# Reshaping a minibinder, one trial at a time

The target is L-2-amino-thiazoline-4-carboxylic acid hydrolase from Candidatus Helarchaeota archaeon.

Target sequence: MSELGIKEKADKDKYNAAIDSLTNENVFIMKYLYENFSIEEVENYCEWDVNLSVERRIGPIKNALIQMIQKLAKKALLNTFIKTLIDEGQFLIPLKCYQSTDITDDYGKIVIDKCPAKKKFNKAAKKLGCKDYPWAWEGLGYCKYWCSPLFKKFLNYIKVPLEMEYTNKGCIITAVFK

Starting binder: SEQAARIQPYRQMLDRVRDYVRDRKDDRDNRDEIEELIRRIERLLDKAEKSDDPDAELDQVLEAFAEILSLLLQ

Here is the predicted structure of the unmutated complex.
């Protein structure tokens, strides 16, 4: 490779290129489905993909563990699941984007800023002429169809409803206990 | 006994977790940590079975199972 003048890219650059490719692929699929079928097919695909992603991670043994640990205090359950989501999601949302995580007896709250997933998805949608499509959702399409449903589906295993507030460059995720 | 019946589901779950971890032959970076948690749960259950009020031990068992779940999800 040195004879061709090719240098090894830094891991950060390879990582960014991989995330760009993933977000472009999401936009390609949504564009194809919308233009050739319908918004309902876009929604069905995104829901199917999110369900598969969560269910693939939660096999029989993990589901049985989830059922057993439901007796824990809600704070402990939420701490376990939030740690998992943050740790497993680092490939898409680096830890530096998490401005705060606050878990109490009454609620959980995660503040994300400078979200690269939202930014890269919007950039791809604009580049492919899709920024005004209903699923681009005024710059929040990734949040609506991918990120929010993923978080909600995962936390549903411990029966904790999530509320999502979308901000200019990120989001606020709130779990409200009773 | 009532204590033994109360503890048995936790022992059954521990056996399932132990079998699951042993049946997976891939190099899992956190295998040693999971196995340490398995041993901790076993000790806690032994203590709980002999305790007049095992609630504290069983809470720690549930917390250790939650830690195992977190490691298995990685």

Nothing here is measured in a lab: every structure and every effect on binding is a computed prediction.

## 1. Binder positions 63 and 74

Would isoleucine in place of Glu63 and glutamate in place of Gln74 favor binding over the starting design, our first incumbent? No, predicted binding is about the same. On the binder's third helix, Glu63 rests against target Leu72, which isoleucine only grazes. Loop position 74 loses a faint touch on target Glu88. Neither contact seems essential, and the incumbent stays.

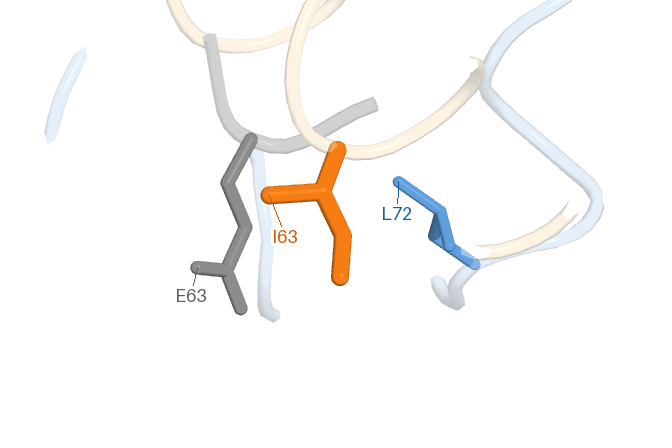
Isoleucine in place of Glu63 near target Leu72, with the old side chain gray, the new one orange and the target blue. Here and below, any dashes link polar atoms that lie close in one sampled model; the text goes by what most predictions agree on, which may be fewer bonds.

## 2. Binder positions 16 and 69

What should we expect from methionine in place of Arg16 and glutamine in place of Leu69? Greatly diminished binding, with no reliable predicted pose. In the incumbent, first-helix Arg16 meets target Ile61, while third-helix Leu69 nestles against target Lys62, Leu65 and Ile66. A polar amide may suit that greasy patch poorly, though either replacement could contribute.

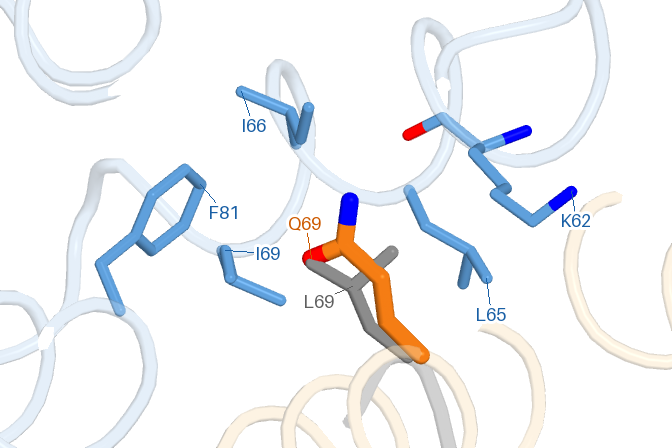
Glutamine in place of Leu69, overlaid on the incumbent's pose near target Lys62, Leu65 and Ile66.

## 3. Binder positions 13, 16 and 63

How does a design with glutamine in place of Met13, tyrosine in place of Arg16 and aspartate in place of Glu63 compare with the incumbent? Binding is likely much impaired. First-helix position 13 keeps target Leu65 and Met68 but loses Ala64. Tyr16 only brushes target Ile61, and Asp63 leaves target Leu72. Binder Tyr10 and Leu62 also lose target Met68, suggesting widespread loosening.

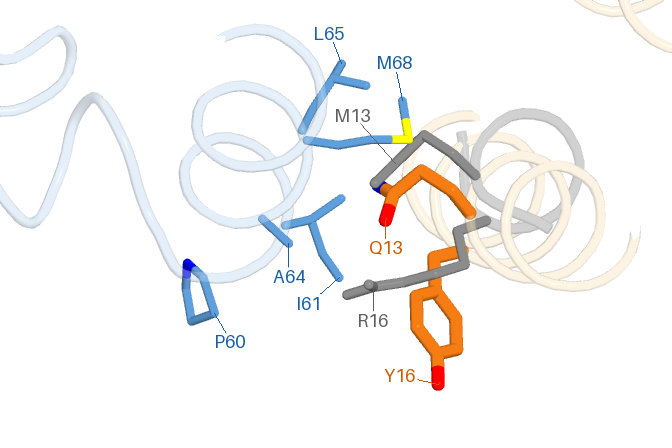
Glutamine in place of Met13 and tyrosine in place of Arg16, near target Ile61, Ala64, Leu65 and Met68.

## 4. Binder positions 13 and 70

Would glutamate in place of Met13 and alanine in place of Ser70 favor binding? No, modelled binding is essentially unaffected, so neither is kept. Glutamate reaches target Ala64, Leu65 and Met68 as methionine does, perhaps through its hydrocarbon stem. Third-helix position 70 skims target Thr80 either way.

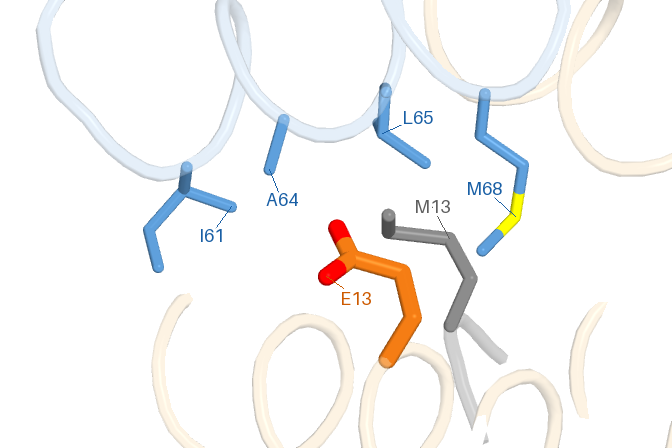
Glutamate in place of Met13, near target Ala64, Leu65 and Met68.

## 5. Binder positions 20, 66 and 73

What is the expected effect of phenylalanine in place of Tyr20, glutamine in place of Ala66 and valine in place of Leu73? Predicted binding falls sharply, and the pose becomes uncertain. The incumbent's Tyr20 leans on target Ile61, its Ala66 grazes target Ile69, Leu72 and Thr80, and its Leu73 meets target Lys62 and Thr84. No single replacement can be blamed.

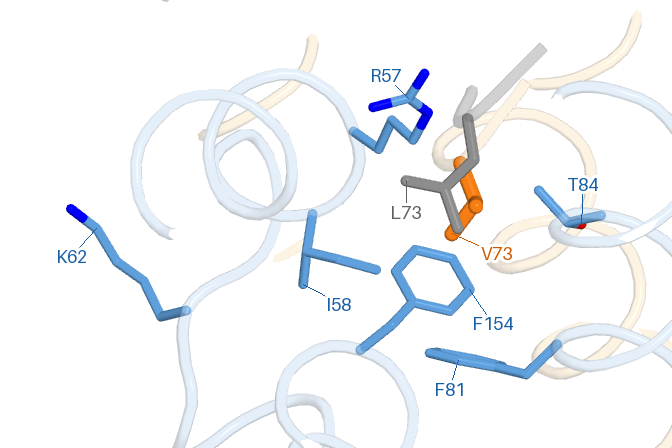
Valine in place of Leu73, near target Ile58, Lys62, Phe81 and Thr84.

## 6. Binder position 17

How does phenylalanine in place of Val17 fare against the incumbent? Binding is likely impaired. This first-helix valine fits against target Ile61 and Leu65, whereas the larger ring hardly engages either. The spot may favor a compact side chain.

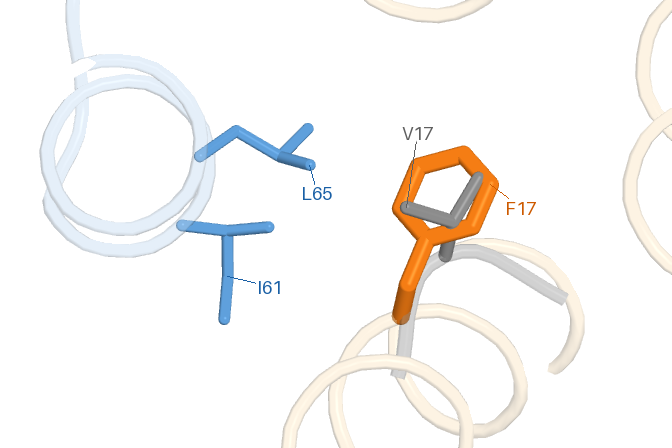
Phenylalanine in place of Val17, near target Ile61 and Leu65.

## 7. Binder positions 16 and 72

Would methionine in place of Arg16 and phenylalanine in place of Leu72 favor binding? No, they are predicted to disfavor it. Position 16 still meets target Ile61, and third-helix Phe72 presses on target Lys62 and Leu65, which leucine only skims. These fuller contacts do not explain the loss.

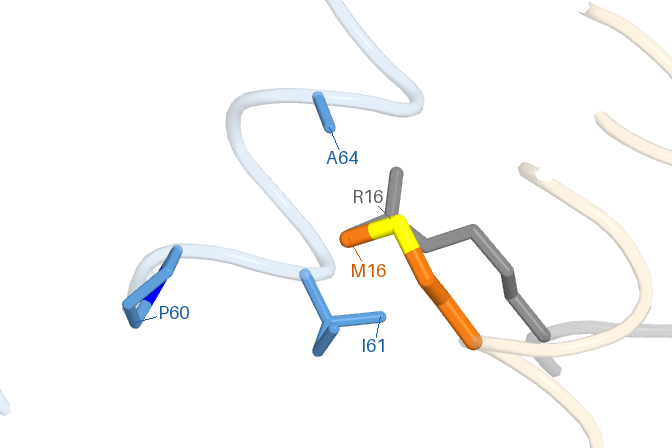
Methionine in place of Arg16, near target Pro60, Ile61 and Ala64.

## 8. Binder position 62

What should isoleucine in place of Leu62 do to binding? It is expected to have little effect, and the incumbent stays. This third-helix position keeps target Ile69 and Leu72 while giving up Met68, so that particular contact appears dispensable.

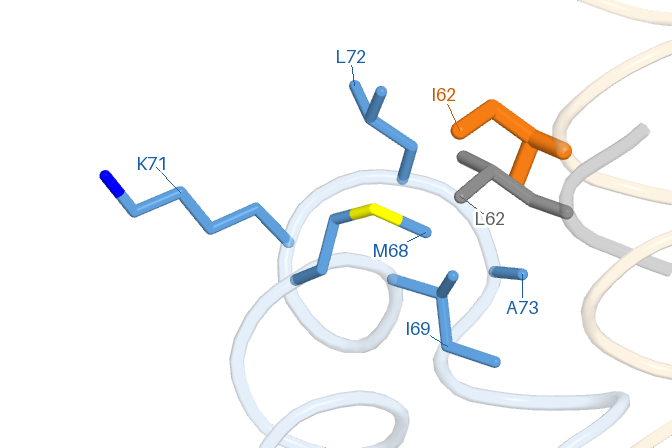
Isoleucine in place of Leu62, near target Met68, Ile69 and Leu72.

## 9. Binder position 69

What is the likely outcome of valine in place of Leu69? Predicted binding is impaired. The pose shifts, and position 69 trades target Lys62, Leu65 and Ile66 for Ile69 and Leu77. Binder Met13 also slides off target Ala64 and Leu65. Valine is hydrophobic too, so leucine's reach and shape may be what holds the binder in register.

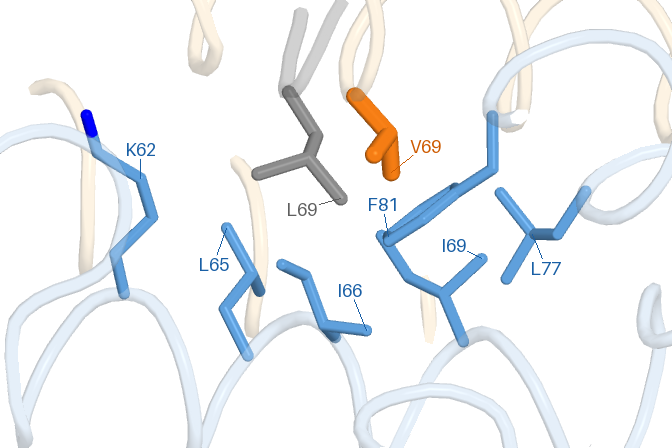
Valine in place of Leu69, near target Lys62, Leu65, Ile66, Ile69 and Leu77.

## 10. Binder positions 16, 63 and 69

Would lysine in place of Arg16, leucine in place of Glu63 and tyrosine in place of Leu69 favor binding? No, predicted binding is far worse, with no trustworthy pose. Tyrosine might crowd leucine's place beside target Leu65 and Ile66, but the replacements facing target Ile61 and Leu72 could also matter.

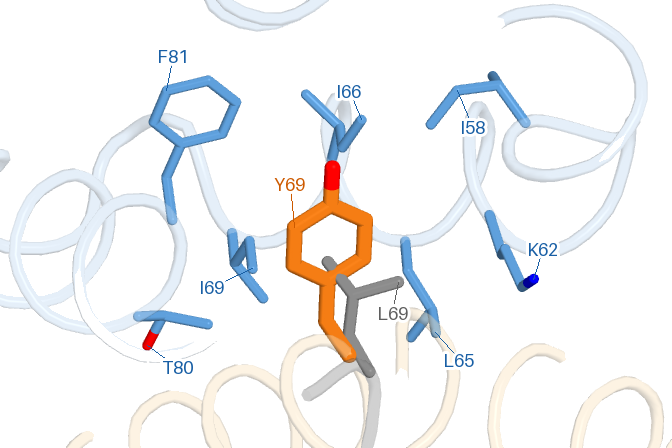
Tyrosine in place of Leu69, near target Lys62, Leu65 and Ile66.

## 11. Binder positions 13, 62 and 73

What should we expect from phenylalanine in place of Met13, tyrosine in place of Leu62 and serine in place of Leu73? Computed binding drops steeply, and the new contacts cannot be placed reliably. Two side chains beside target Met68 grow into rings, while one beside target Thr84 becomes small and polar. Crowding and lost hydrophobic cover are both plausible.

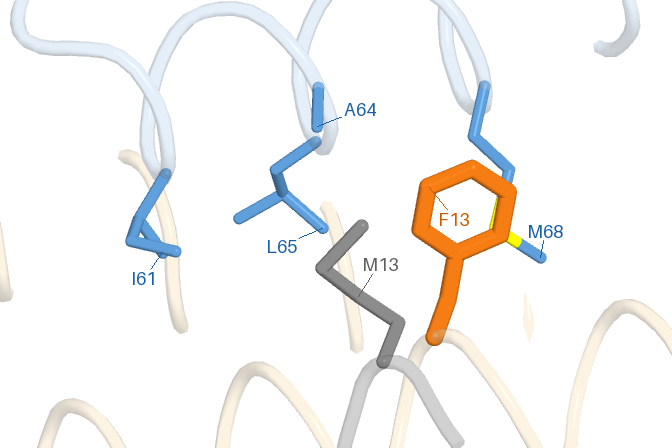
Phenylalanine in place of Met13, near target Ala64, Leu65 and Met68.

## 12. Binder positions 10 and 73

How do phenylalanine in place of Tyr10 and lysine in place of Leu73 fare? Binding is likely much impaired, and no convincing pose emerges. First-helix Tyr10, which lies on target Met68, loses only a hydroxyl. A positive charge near target Lys62 seems the bigger disturbance, though it is not tested alone.

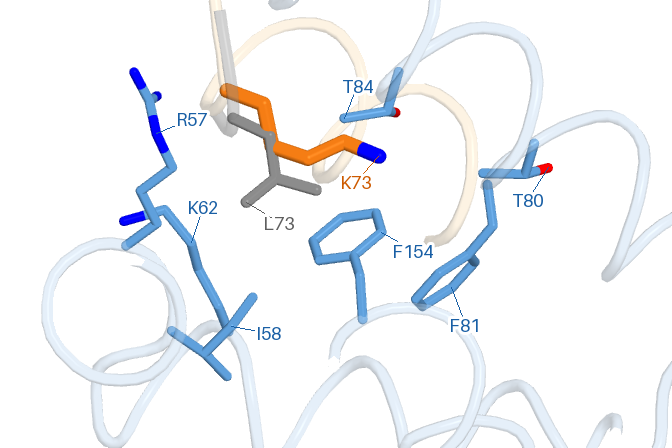
Lysine in place of Leu73, overlaid on the incumbent's pose near target Arg57, Lys62 and Thr84.

## 13. Binder positions 16, 62 and 72

Would tyrosine in place of Arg16, tyrosine in place of Leu62 and methionine in place of Leu72 favor binding? No, they are predicted to disfavor it. Tyr16 adds target Ala64, and Met72 gains packing and a backbone hydrogen bond with target Lys62. Tyr62, however, exchanges target Met68 and Leu72 for Ala73 and Lys75. These mixed changes reveal no clear cause.

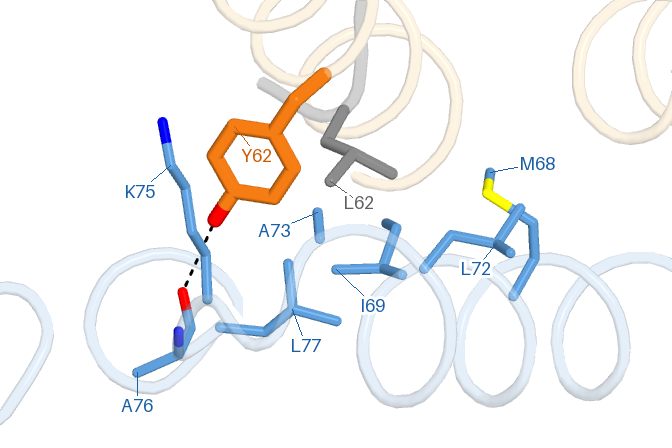
Tyrosine in place of Leu62, near target Ile69, Leu72, Ala73 and Lys75.

## 14. Binder positions 28 and 62

What is the expected effect of tyrosine in place of Arg28 and phenylalanine in place of Leu62? They are expected to enhance binding, and both enter the new incumbent. Loop position 28, previously without a steady partner, hydrogen-bonds to target Lys62. Phe62 leaves target Met68, keeps Ile69 and Leu72, and adds Ala73 and Ala76, a nonpolar patch that plausibly suits a plain aromatic ring. Either replacement, or both, may drive the gain.

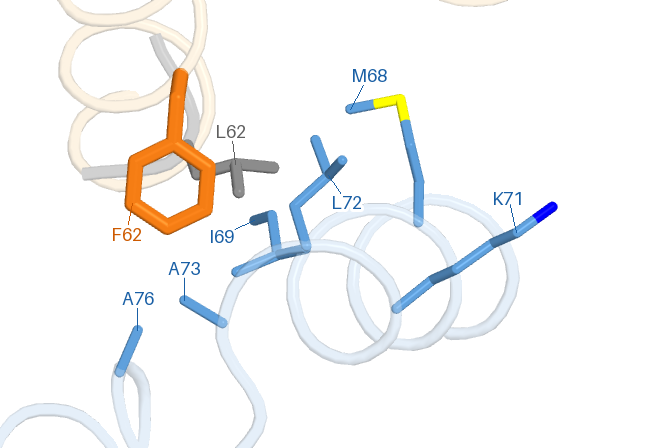
Phenylalanine in place of Leu62, near target Ile69, Leu72, Ala73 and Ala76.

## 15. Binder positions 10, 66 and 72

How do phenylalanine in place of Tyr10, isoleucine in place of Ala66 and methionine in place of Leu72 compare with this incumbent? Binding is likely improved, and all three carry forward. Phe10 retains target Met68 and Leu72, while Met72 retains packing and a backbone hydrogen bond with target Lys62. Where alanine merely grazes target Ile69, Ile66 settles against it and target Leu77. Filling that space may help, although the trial cannot separate the contributions.

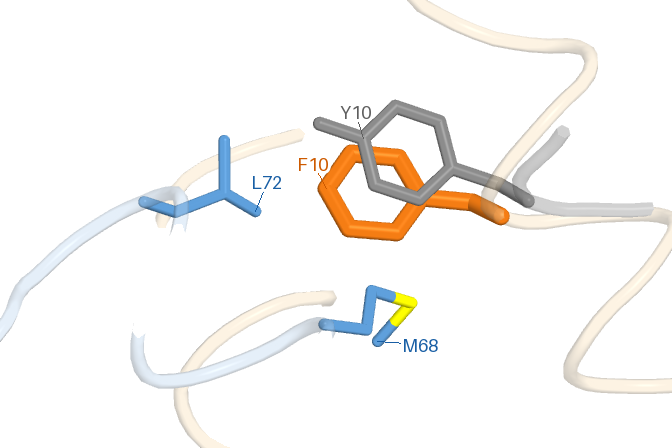
Phenylalanine in place of Tyr10, near target Met68 and Leu72.

## 16. Binder position 20

Would histidine in place of Tyr20 favor binding? Yes, predicted binding improves, and histidine joins the incumbent. Either ring lies against target Ile61, so the local contact offers no explanation. Binder Tyr28 now rests against target Lys62, hinting that the smaller ring lets the loop settle differently.

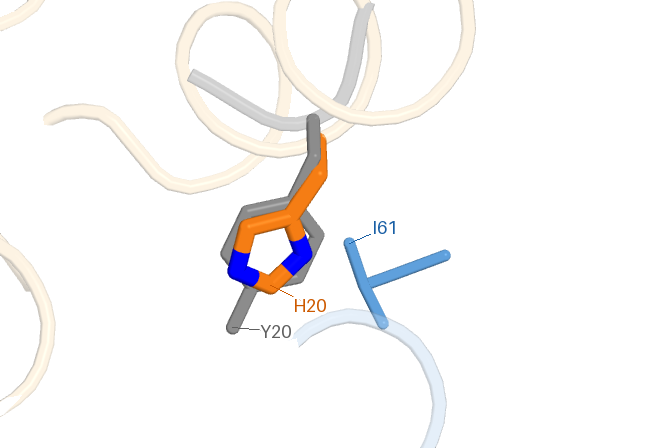
Histidine in place of Tyr20, near target Ile61.

## 17. Binder position 13

What should phenylalanine in place of Met13 do on its own? It is expected to diminish binding greatly. The ring keeps methionine's partners, target Ala64, Leu65 and Met68, but binder Phe10 loses its hold on Met68. A rigid ring may crowd a spot where a flexible chain can adapt.

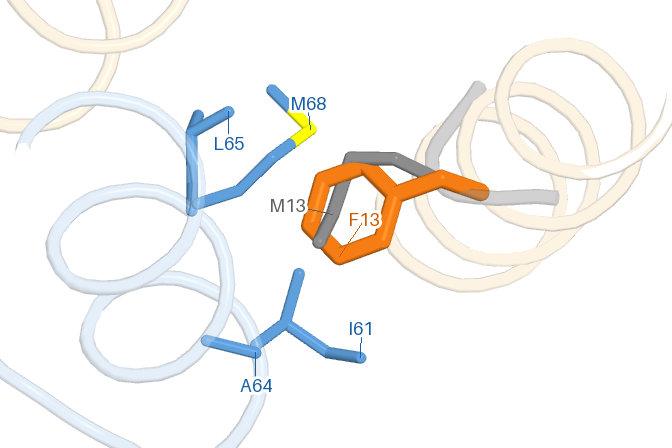
Phenylalanine in place of Met13, near target Ile61, Ala64, Leu65 and Met68.

## 18. Binder positions 10, 66 and 69

What is the likely outcome of glutamate in place of Phe10, aspartate in place of Ile66 and tyrosine in place of Leu69? Predicted binding is severely impaired, with no dependable pose. In the incumbent, these positions cover target Leu65, Ile66, Met68, Ile69, Leu72 and Leu77. Two charges and a bulky ring probably fit that hydrophobic surface badly.

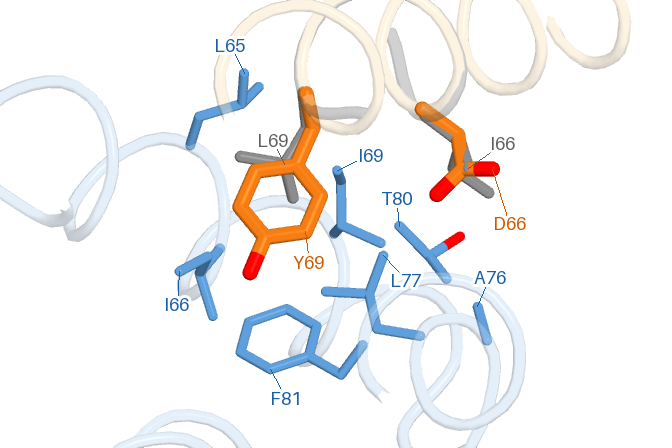
Tyrosine in place of Leu69 and aspartate in place of Ile66, overlaid on the incumbent's pose near target Leu65, Ile66, Ile69 and Leu77.

## What this target wants

The best design comes from trial 16: SEQAARIQPFRQMLDRVRDHVRDRKDDYDNRDEIEELIRRIERLLDKAEKSDDPDAELDQVFEAFIEILSLMLQ

It carries Phe10, His20, Tyr28, Phe62, Ile66 and Met72. Its interface is confidently modelled, and its predicted binding is far better than the starting design's.

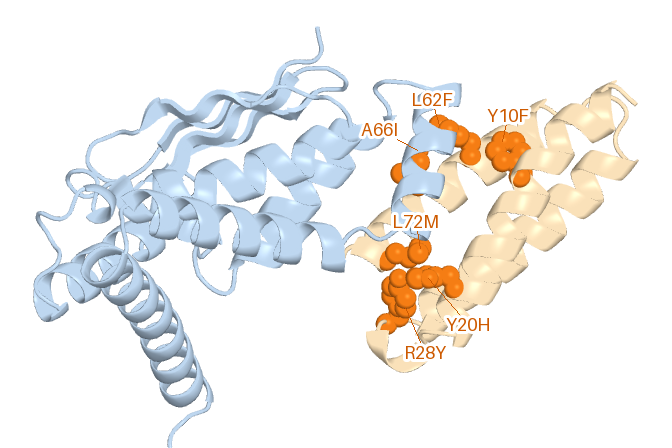
The final complex, with the target pale blue, the binder pale orange and side chains that differ from the start as orange spheres.

The predictions favor two binder helices laid over a largely hydrophobic target surface. On the third helix, aromatic Phe62 and branched Ile66 together cover target Ile69, Leu72, Ala73, Ala76 and Leu77. Binder Phe65, never varied, lies on target Leu65 and Met68. Leucine is favored at position 69, against target Leu65, Ile66 and Leu77, and at position 73, which ends up against target Ile58 and Phe81 with a backbone hydrogen bond to Arg57. Binder Met72 and loop residue Tyr28 both lean on target Lys62.

On the first helix, the predictions favor a ring at position 10 against target Met68 and Leu72, a flexible chain at 13 and compact valine at 17. Arg16 and His20 cover target Ile61, with histidine preferred to tyrosine at 20.

The clearest things to avoid are phenylalanine at binder positions 13 and 17 and valine at 69, each predicted to weaken binding by itself. Glutamine or tyrosine at 69, acidic residues at 10 and 66, and valine, serine or lysine at 73 also look risky, though that evidence comes only from combined replacements.